The target is a TCTP domain-containing protein from the red alga *Rhodosorus marinus*, and the site on it is awkward: mostly loop, with little to grip. Its greasy footholds (Val73, Met77, Met130, Cys134) are small and scattered. Between them lie exposed backbone polar groups, which want hydrogen-bonding partners, and acidic side chains at Asp78, Asp135 and Asp137. A binder has to cover the greasy spots and still satisfy the polar ones.

Everything below, poses and binding alike, is a structure model's prediction; no assay has tested any of it.

Target sequence: MIIYKDRFTGDEVLSDAMKQVRVEEDGLILVSESYNVSKGGEDFGFENNDEEGGDLADAAEQVNIVVDSFQLVQTSMDKKSFQGYIKIYLKKVKAELEKSNPDRVEPFMTGMKAWVPKMLKEFSEYDFYMGRSCDGDAGYVYAKFGEGASYPTFYMIKDGLLEEKV

The starting binder is a 74-residue helical miniprotein: SEGFWDIAERYARGDPNVALLVRRMRERAREIERAGDREALRRYLSRNFGILRLDFKDLLSERDAAIMLRLINQ

Computed backbone of the complex, before any changes:
Amino acid sequence: MIIYKDRFTGDEVLSDAMKQVRVEEDGLILVSESYNVSKGGEDFGFENNDEEGGDLADAAEQVNIVVDSFQLVQTSMDKKSFQGYIKIYLKKVKAELEKSNPDRVEPFMTGMKAWVPKMLKEFSEYDFYMGRSCDGDAGYVYAKFGEGASYPTFYMIKDGLLEEKV
Amino acid sequence: SEGFWDIAERYARGDPNVALLVRRMRERAREIERAGDREALRRYLSRNFGILRLDFKDLLSERDAAIMLRLINQ
Repeated sequence: MIIYKDRFTGDEVLSDAMKQVRVEEDGLILVSESYNVSKGGEDFGFENNDEEGGDLADAAEQVNIVVDSFQLVQTSMDKKSFQGYIKIYLKKVKAELEKSNPDRVEPFMTGMKAWVPKMLKEFSEYDFYMGRSCDGDAGYVYAKFGEGASYPTFYMIKDGLLEEKV
Repeated sequence: SEGFWDIAERYARGDPNVALLVRRMRERAREIERAGDREALRRYLSRNFGILRLDFKDLLSERDAAIMLRLINQ
């Protein structure tokens, strides 16, 4: 199993045990599908010992599996703030790649120059999540619904992550 | 007297997600403060204030915003 951690904070933000984990954009973007689960497995508010209590748990408390598993916290972002943020963030990731994996620097910078404008064209469709440290200088986890989807797809800049085999 | 985080927590009341965000940011700020790097703490607070203004939407009063900015620069 691979755990993906923010390279600046160490926050765990994804694992390959999640739904349909893949890379897109020539290895630049880590992608995961998602679904909802009942929090705690059973409804908290029921002291009912009958086995049908599970139906009420669905109505009471549903959480997204990616958000809940990695303790992600949703936050707001506007396009201007994001443009300022992403410029600084990409420079930080580049600096780390120069030290740790110089061969990734050119593909990363070239790929990001193509990806960021595409993301900005769809900016209003994205929700933004922070890792559990809530560090605004670290990587965000980006979420949007595909056409007709019931659950969001999650996107992360892969070069901003470290992999831990467990 | 009311500090930066007391104001933030007051505005986060009624929104469990924003309250969680504020709590996590406060915990991180305490870690930075314990490390003794005053400039890192100031940068963190300033950045978080920018984020929190968006999460508070239009509810943060200009008076409270000015107070929070002043507290950042202490």

Its second and third helices make the contacts. On helix 2, Leu20 and Leu21 cover target Val73, Leu21 also touches Cys134, and Arg24 hydrogen-bonds to the backbone of Gln71. On helix 3, Tyr44 bonds to the backbone of Cys134, Arg47 forms a salt bridge with Asp137, Leu54 lies on Ser76, Met77 and Asp78, and Asp55 hydrogen-bonds to Thr75 and Ser76.

## Round 1: R47W/I51R

With these two helix 3 substitutions, the design is far less likely to bind, by the model, and the starting design remains the running best. Arg47 gives up its salt bridge with target Asp137 for an uncharged aromatic ring. Ile51, which only grazes Thr75, Met130, Gly136 and Tyr140, becomes a long, charged arginine. The model no longer settles on a docked arrangement. Placing a charge where a compact greasy side chain sat is a plausible cause, but the pair can't be separated.

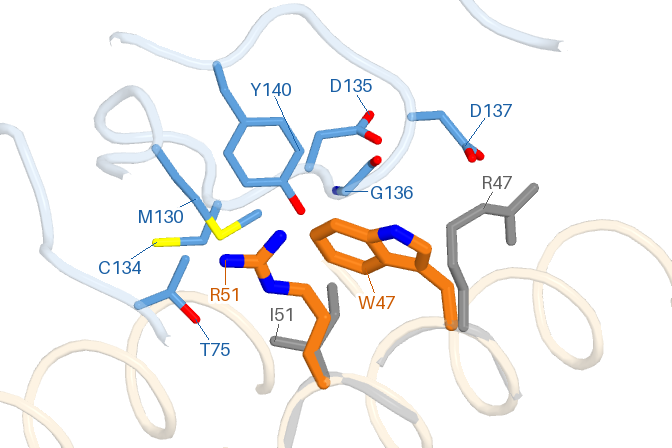
Close-up of R47W/I51R near target Thr75, Met130, Cys134, Asp135, Gly136, Asp137 and Tyr140, laid onto the earlier pose, with the old side chains gray, the new ones orange and the target blue. Throughout, dashed lines are the polar contacts of just the one model drawn; the text goes by what most predictions agree on, which may be fewer bonds.

## Round 2: L54I/R70A

Computed binding goes up with this pair, which becomes the running best. Ile54, on helix 3, still covers target Ser76 and Met77 but no longer reaches Asp78. Position 70, on helix 4, touches nothing on the target before or after. Arg24 now also rests against Val73. Isoleucine is as greasy as leucine, which probably explains why the contact survives; the contacts don't show where the gain comes from.

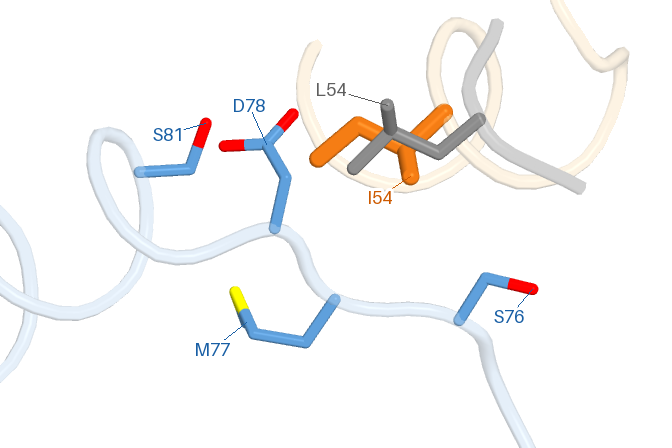
Close-up of L54I beside target Ser76, Met77, Asp78 and Ser81.

## Round 3: W5F/L45K/D55N

This trio is more likely to bind, by the model, and is carried forward. Only position 55, on helix 3, meets the target. Asn55 keeps the hydrogen bonds to Thr75 and Ser76, including one to the Ser76 backbone, while its packing narrows to Ser76. The amide does the same bonding without a negative charge, perhaps an advantage on a target with acidic residues nearby. Phe5 and Lys45 make no steady contact, yet either could contribute through the binder itself.

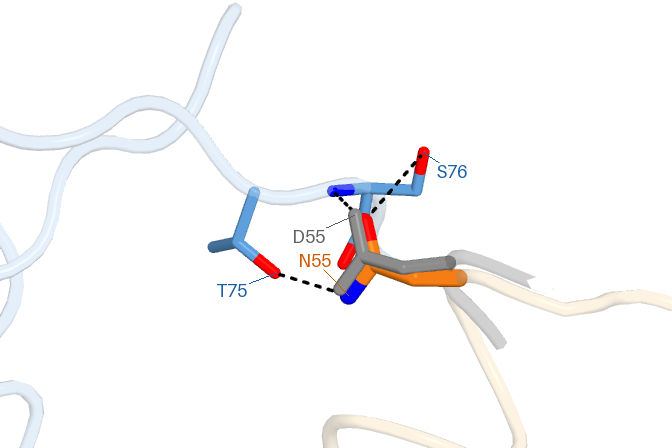
Close-up of D55N with target Thr75 and Ser76.

## Round 4: I54H/N55Q/R63A

By the model, this variant is far less likely to bind, so the running best stays. Two neighbors on helix 3 change at once: Ile54, which covers target Ser76 and Met77, becomes a polar ring, and Asn55, which bonds to Thr75 and Ser76, gains length as glutamine. Arg63, on helix 4, has no target contact to lose. No reliable pose emerges. Histidine is a poorer match than isoleucine for greasy Met77, a likely part of the problem, though the longer Gln55 may matter as much.

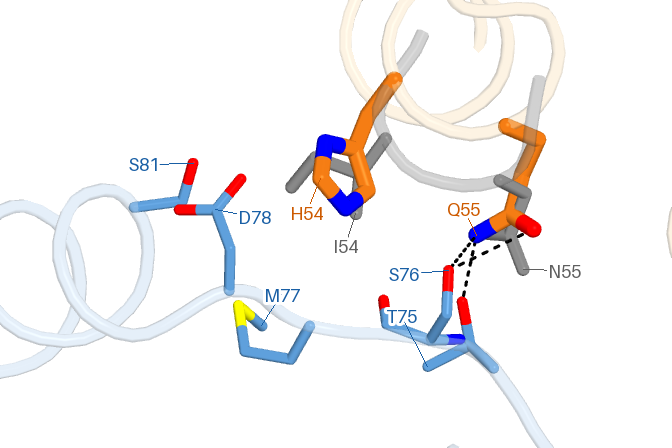
Close-up of I54H/N55Q with target Thr75, Ser76, Met77, Asp78 and Ser81.

## Round 5: R28K/R47H

Computed binding is essentially unchanged, and the running best is kept. On helix 2, Lys28 settles against target Ser133, which Arg28 only brushes. On helix 3, Arg47 has been bridging both Asp135 and Asp137; His47 loses those salt bridges and keeps only a contact with Asp137. The model therefore seems able to do without the salt bridge, at least when Lys28 is present. A small gain at one position could be hiding a small loss at the other.

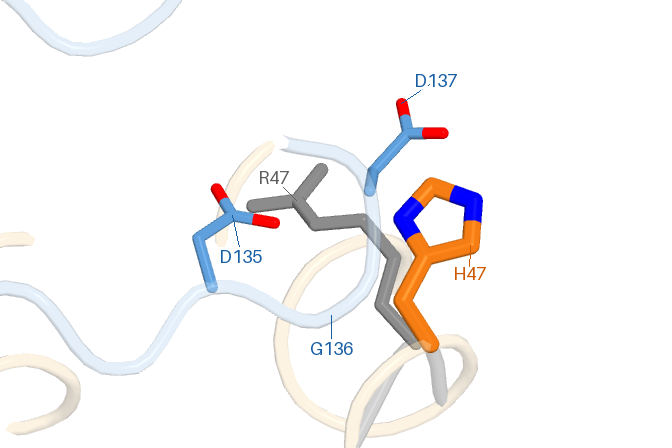
Close-up of R47H facing target Asp135, Gly136 and Asp137.

## Round 6: N17A/L71N

This double substitution is more likely to bind, by the model, and becomes the running best. In the starting design Asn17, on helix 2, bonds to the backbone of target Gln74, but by this stage it makes only marginal contact there, and Ala17 does the same. Position 71, on helix 4, is away from the target. With so little change at the interface, the contacts don't explain the improvement. One possibility is that the binder's own fold benefits, since alanine favors helices.

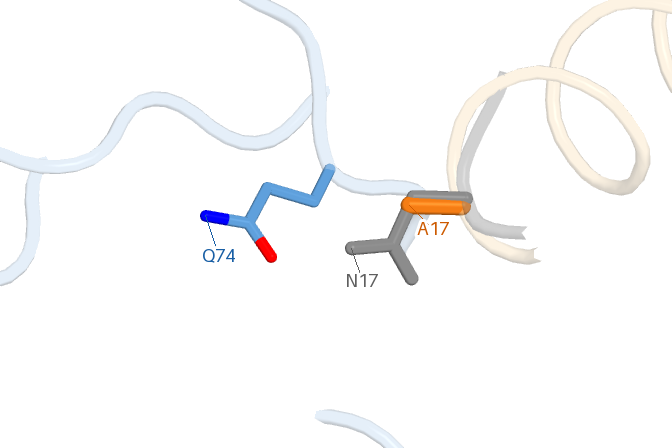
Close-up of N17A near target Gln74.

## Round 7: L20F/M25F

Computed binding drops sharply with two phenylalanines on helix 2, and the running best holds. Phe20 still covers target Val73, as Leu20 does. Phe25 keeps Met25's contact with Cys134 and adds Met130. The cost appears elsewhere: Leu21 and Arg24 both come away from Cys134, and Asn48 loses its hydrogen bond to the backbone of Gly136. The larger rings probably shift the helices slightly, gaining local contact at the expense of the neighbors.

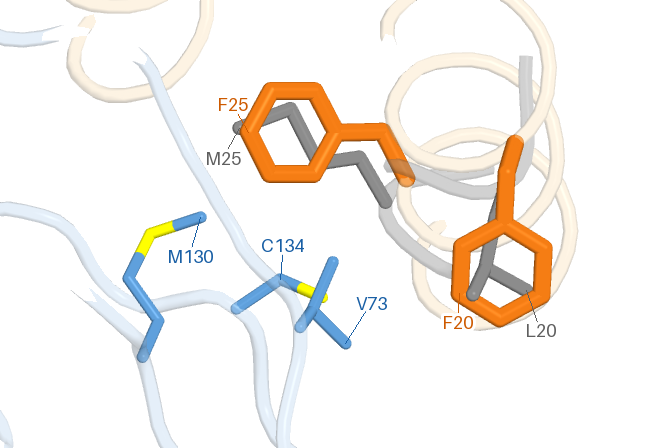
Close-up of L20F/M25F with target Val73, Met130 and Cys134.

## Round 8: L20F/M25Q/N48K

This combination is also far less likely to bind, by the model, and isn't adopted. Phe20 returns, now with polar Gln25 in place of the methionine that rests on target Cys134. On helix 3, Lys48 replaces the asparagine that hydrogen-bonds to the backbone of Cys134 and Gly136. The docked pose is lost. A long charged chain is a poor stand-in for a short amide, which may contribute, but three changes are tangled together.

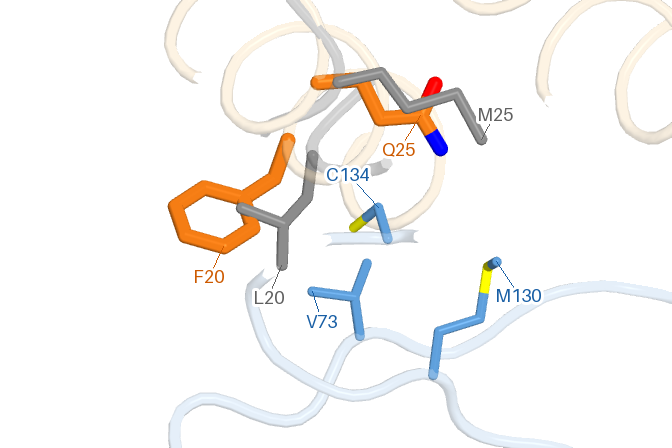
Close-up of L20F/M25Q with target Val73, Met130 and Cys134, laid onto the earlier pose.

## Round 9: L21Y/R24I

The pair makes binding far less likely, by the model, and the running best is unchanged. Both positions are on helix 2. Leu21 sits on target Val73 and Cys134; Arg24 touches the same two residues and also bonds to the backbone of Gln71. With Tyr21 and Ile24 the model finds no dependable pose. Isoleucine's side chain can't hydrogen-bond, so the link to Gln71 must go, and that is a reasonable suspect alongside the bulkier Tyr21.

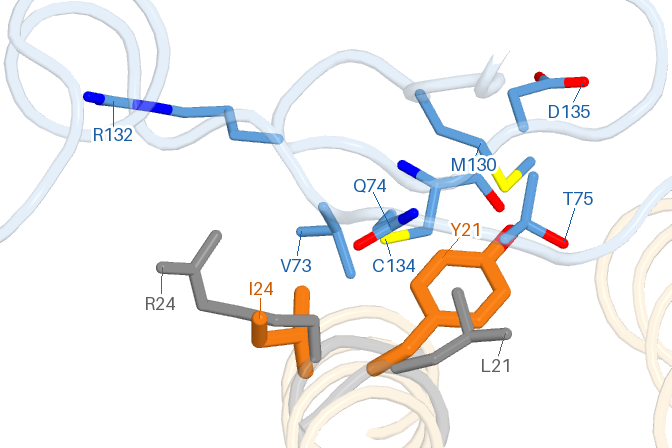
Close-up of L21Y/R24I with target Val73, Gln74, Thr75, Met130, Arg132, Cys134 and Asp135, laid onto the earlier pose.

## Round 10: R47S/N48F/N55S

Three helix 3 substitutions send computed binding far down, and none is kept. Ser47 can't form Arg47's salt bridge with target Asp135. Phe48 can't make Asn48's hydrogen bonds to the backbone of Cys134 and Gly136. Ser55 is shorter than the asparagine that bonds to Thr75 and Ser76. The pose disappears, probably because several polar contacts weaken together; their shares can't be told apart.

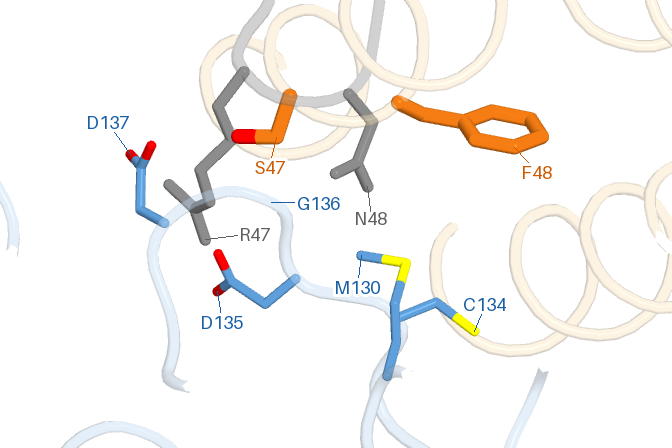
Close-up of R47S/N48F with target Met130, Cys134, Asp135, Gly136 and Asp137, laid onto the earlier pose.

## Round 11: L20M/Y44L/R47D

By the model this variant is far less likely to bind, and the running best stands. Met20 is a mild change opposite target Val73. Leu44 removes the tyrosine that bonds to the backbone of Ser133 and Cys134. Asp47 reverses the charge facing Asp135 and Asp137, so attraction should become repulsion, the clearest candidate for the lost pose, though not a proven one.

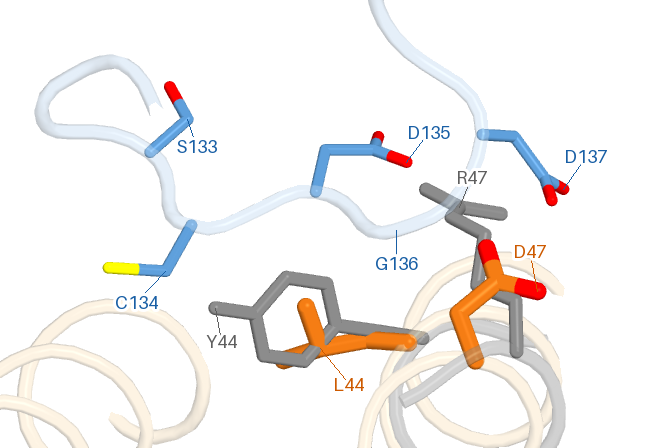
Close-up of Y44L/R47D with target Ser133, Cys134, Asp135, Gly136 and Asp137, laid onto the earlier pose.

## Round 12: Y44L/I51N

Computed binding again falls a long way, and neither helix 3 substitution is retained. Leu44 could still touch target Cys134 but can't hydrogen-bond to the backbone there or at Ser133. Asn51 puts a polar amide where isoleucine lightly meets Thr75, Met77, Met130, Gly136 and Tyr140. No trustworthy pose results. The missing tyrosine bonds are a likely factor, with the polar Asn51 a second.

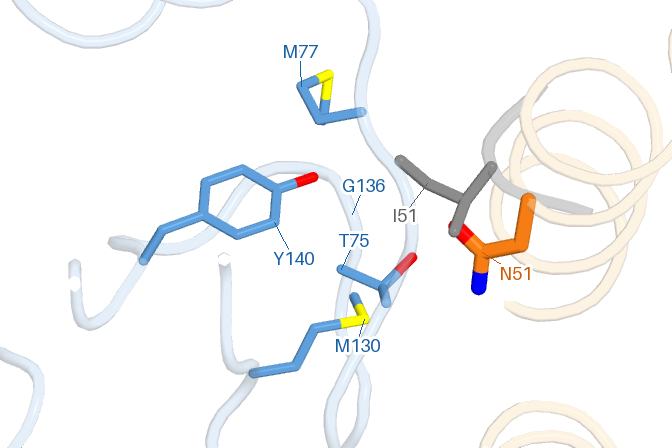
Close-up of I51N with target Thr75, Met77, Met130, Gly136 and Tyr140, laid onto the earlier pose.

## Round 13: R24I/N55L

This pair is far less likely to bind, by the model, and the running best remains. Ile24, on helix 2, gives up the bond to the backbone of target Gln71; Leu55, on helix 3, gives up those to Thr75 and Ser76. Each swap trades a polar side chain for a greasy one, and the pose fails, plausibly because the loops' polar groups lose their partners.

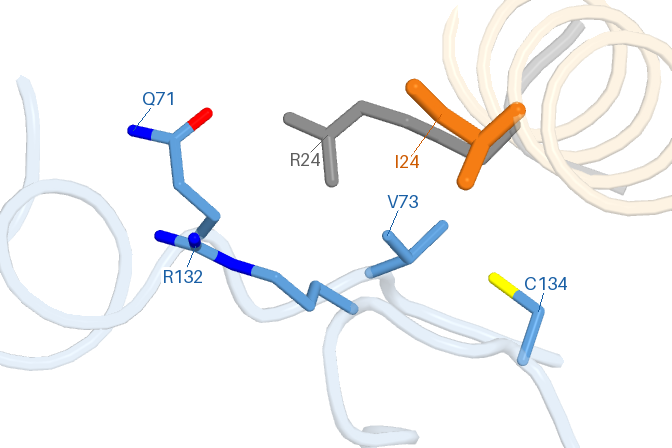
Close-up of R24I with target Gln71, Val73, Arg132 and Cys134, laid onto the earlier pose.

## Round 14: E33A/I54Q/N55L

The outcome is another steep fall in computed binding, and the running best is kept. Glu33, on helix 2, has no steady target contact. On helix 3, Gln54 and Leu55 nearly invert the local pattern: polar where Ile54 covers target Ser76 and Met77, greasy where Asn55 bonds to Thr75 and Ser76. That mismatch probably underlies the lost pose.

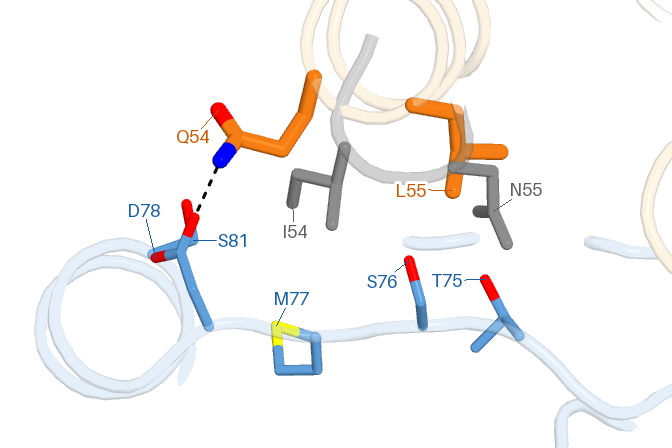
Close-up of I54Q/N55L with target Thr75, Ser76, Met77, Asp78 and Ser81.

## Round 15: R28A/N48W/I54Y

By the model, these three make binding far less likely, and they are dropped. Ala28, on helix 2, is too short to replace arginine's contact with target Ser133. On helix 3, Trp48 displaces the amide that bonds to the backbone of Cys134 and Gly136, and Tyr54 is much larger than the isoleucine on Ser76 and Met77. Two bulky rings in tight positions may be enough to spoil the pose.

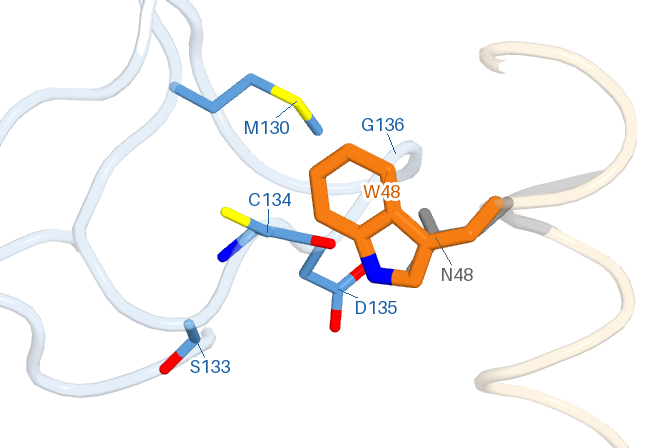
Close-up of N48W with target Met130, Ser133, Cys134, Asp135 and Gly136, laid onto the earlier pose.

## Round 16: L21M/R24K

The pair is less likely to bind, by the model, though a pose survives, and the running best is not replaced. On helix 2, Met21 keeps target Val73 and picks up Thr75 and Met130, but leaves Cys134. Lys24 retains only Val73, losing Cys134 and the bond to the Gln71 backbone. Leu20 and Arg28 also lose their contacts, while Ile54 gains Ser81. Lysine keeps the positive charge, so charge alone apparently doesn't replace what arginine does here.

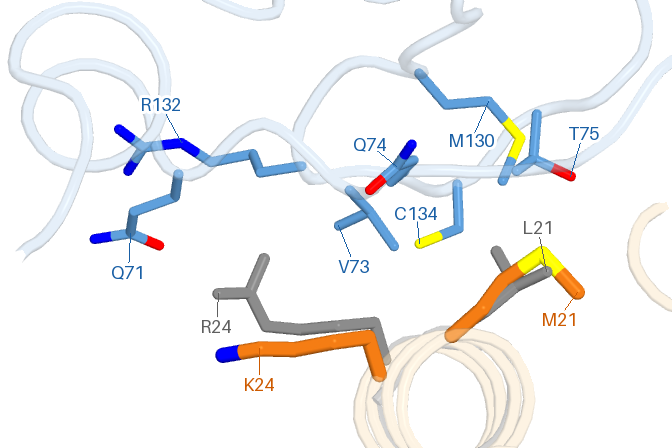
Close-up of L21M/R24K with target Gln71, Val73, Gln74, Thr75, Met130, Arg132 and Cys134.

## What this target wants from a binder

The best design is the one from round 6, carrying W5F, N17A, L45K, L54I, D55N, R70A and L71N; by the model it is far more likely to bind than the start.

Final binder sequence: SEGFFDIAERYARGDPAVALLVRRMRERAREIERAGDREALRRYKSRNFGILRINFKDLLSERDAAIMLANINQ

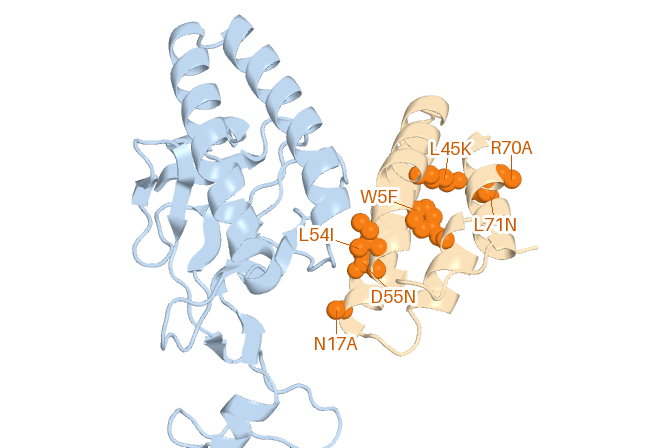
The whole final complex, with the target pale blue, the binder pale orange and the side chains that differ from the start shown as orange spheres.

The predictions favor a greasy strip edged with precise polar contacts. On helix 2, keep leucine at 20 and 21 over target Val73, and methionine at 25 against Cys134; every replacement tried there, larger or more polar, comes with a loss. Keep arginine at 24, where both isoleucine and lysine accompany losses.

On helix 3, the predictions favor Tyr44 and Asn48 for the backbone around Ser133 to Gly136, a compact greasy residue at 51, and isoleucine at 54 over Ser76 and Met77. Position 55 wants a short side chain that hydrogen-bonds to Thr75 and Ser76: asparagine does well, while glutamine, serine and leucine all appear in failures. Position 47 is more forgiving, since histidine is tolerated alongside Lys28, but an acid facing Asp135 and Asp137 looks unwise.

Avoid bulky rings at 20, 48 and 54, and greasy side chains where the loop backbone needs a partner. Because every round combines substitutions, these are patterns across the set, not verdicts on single residues. The gains also include changes away from the interface, whose effect the contacts leave unexplained.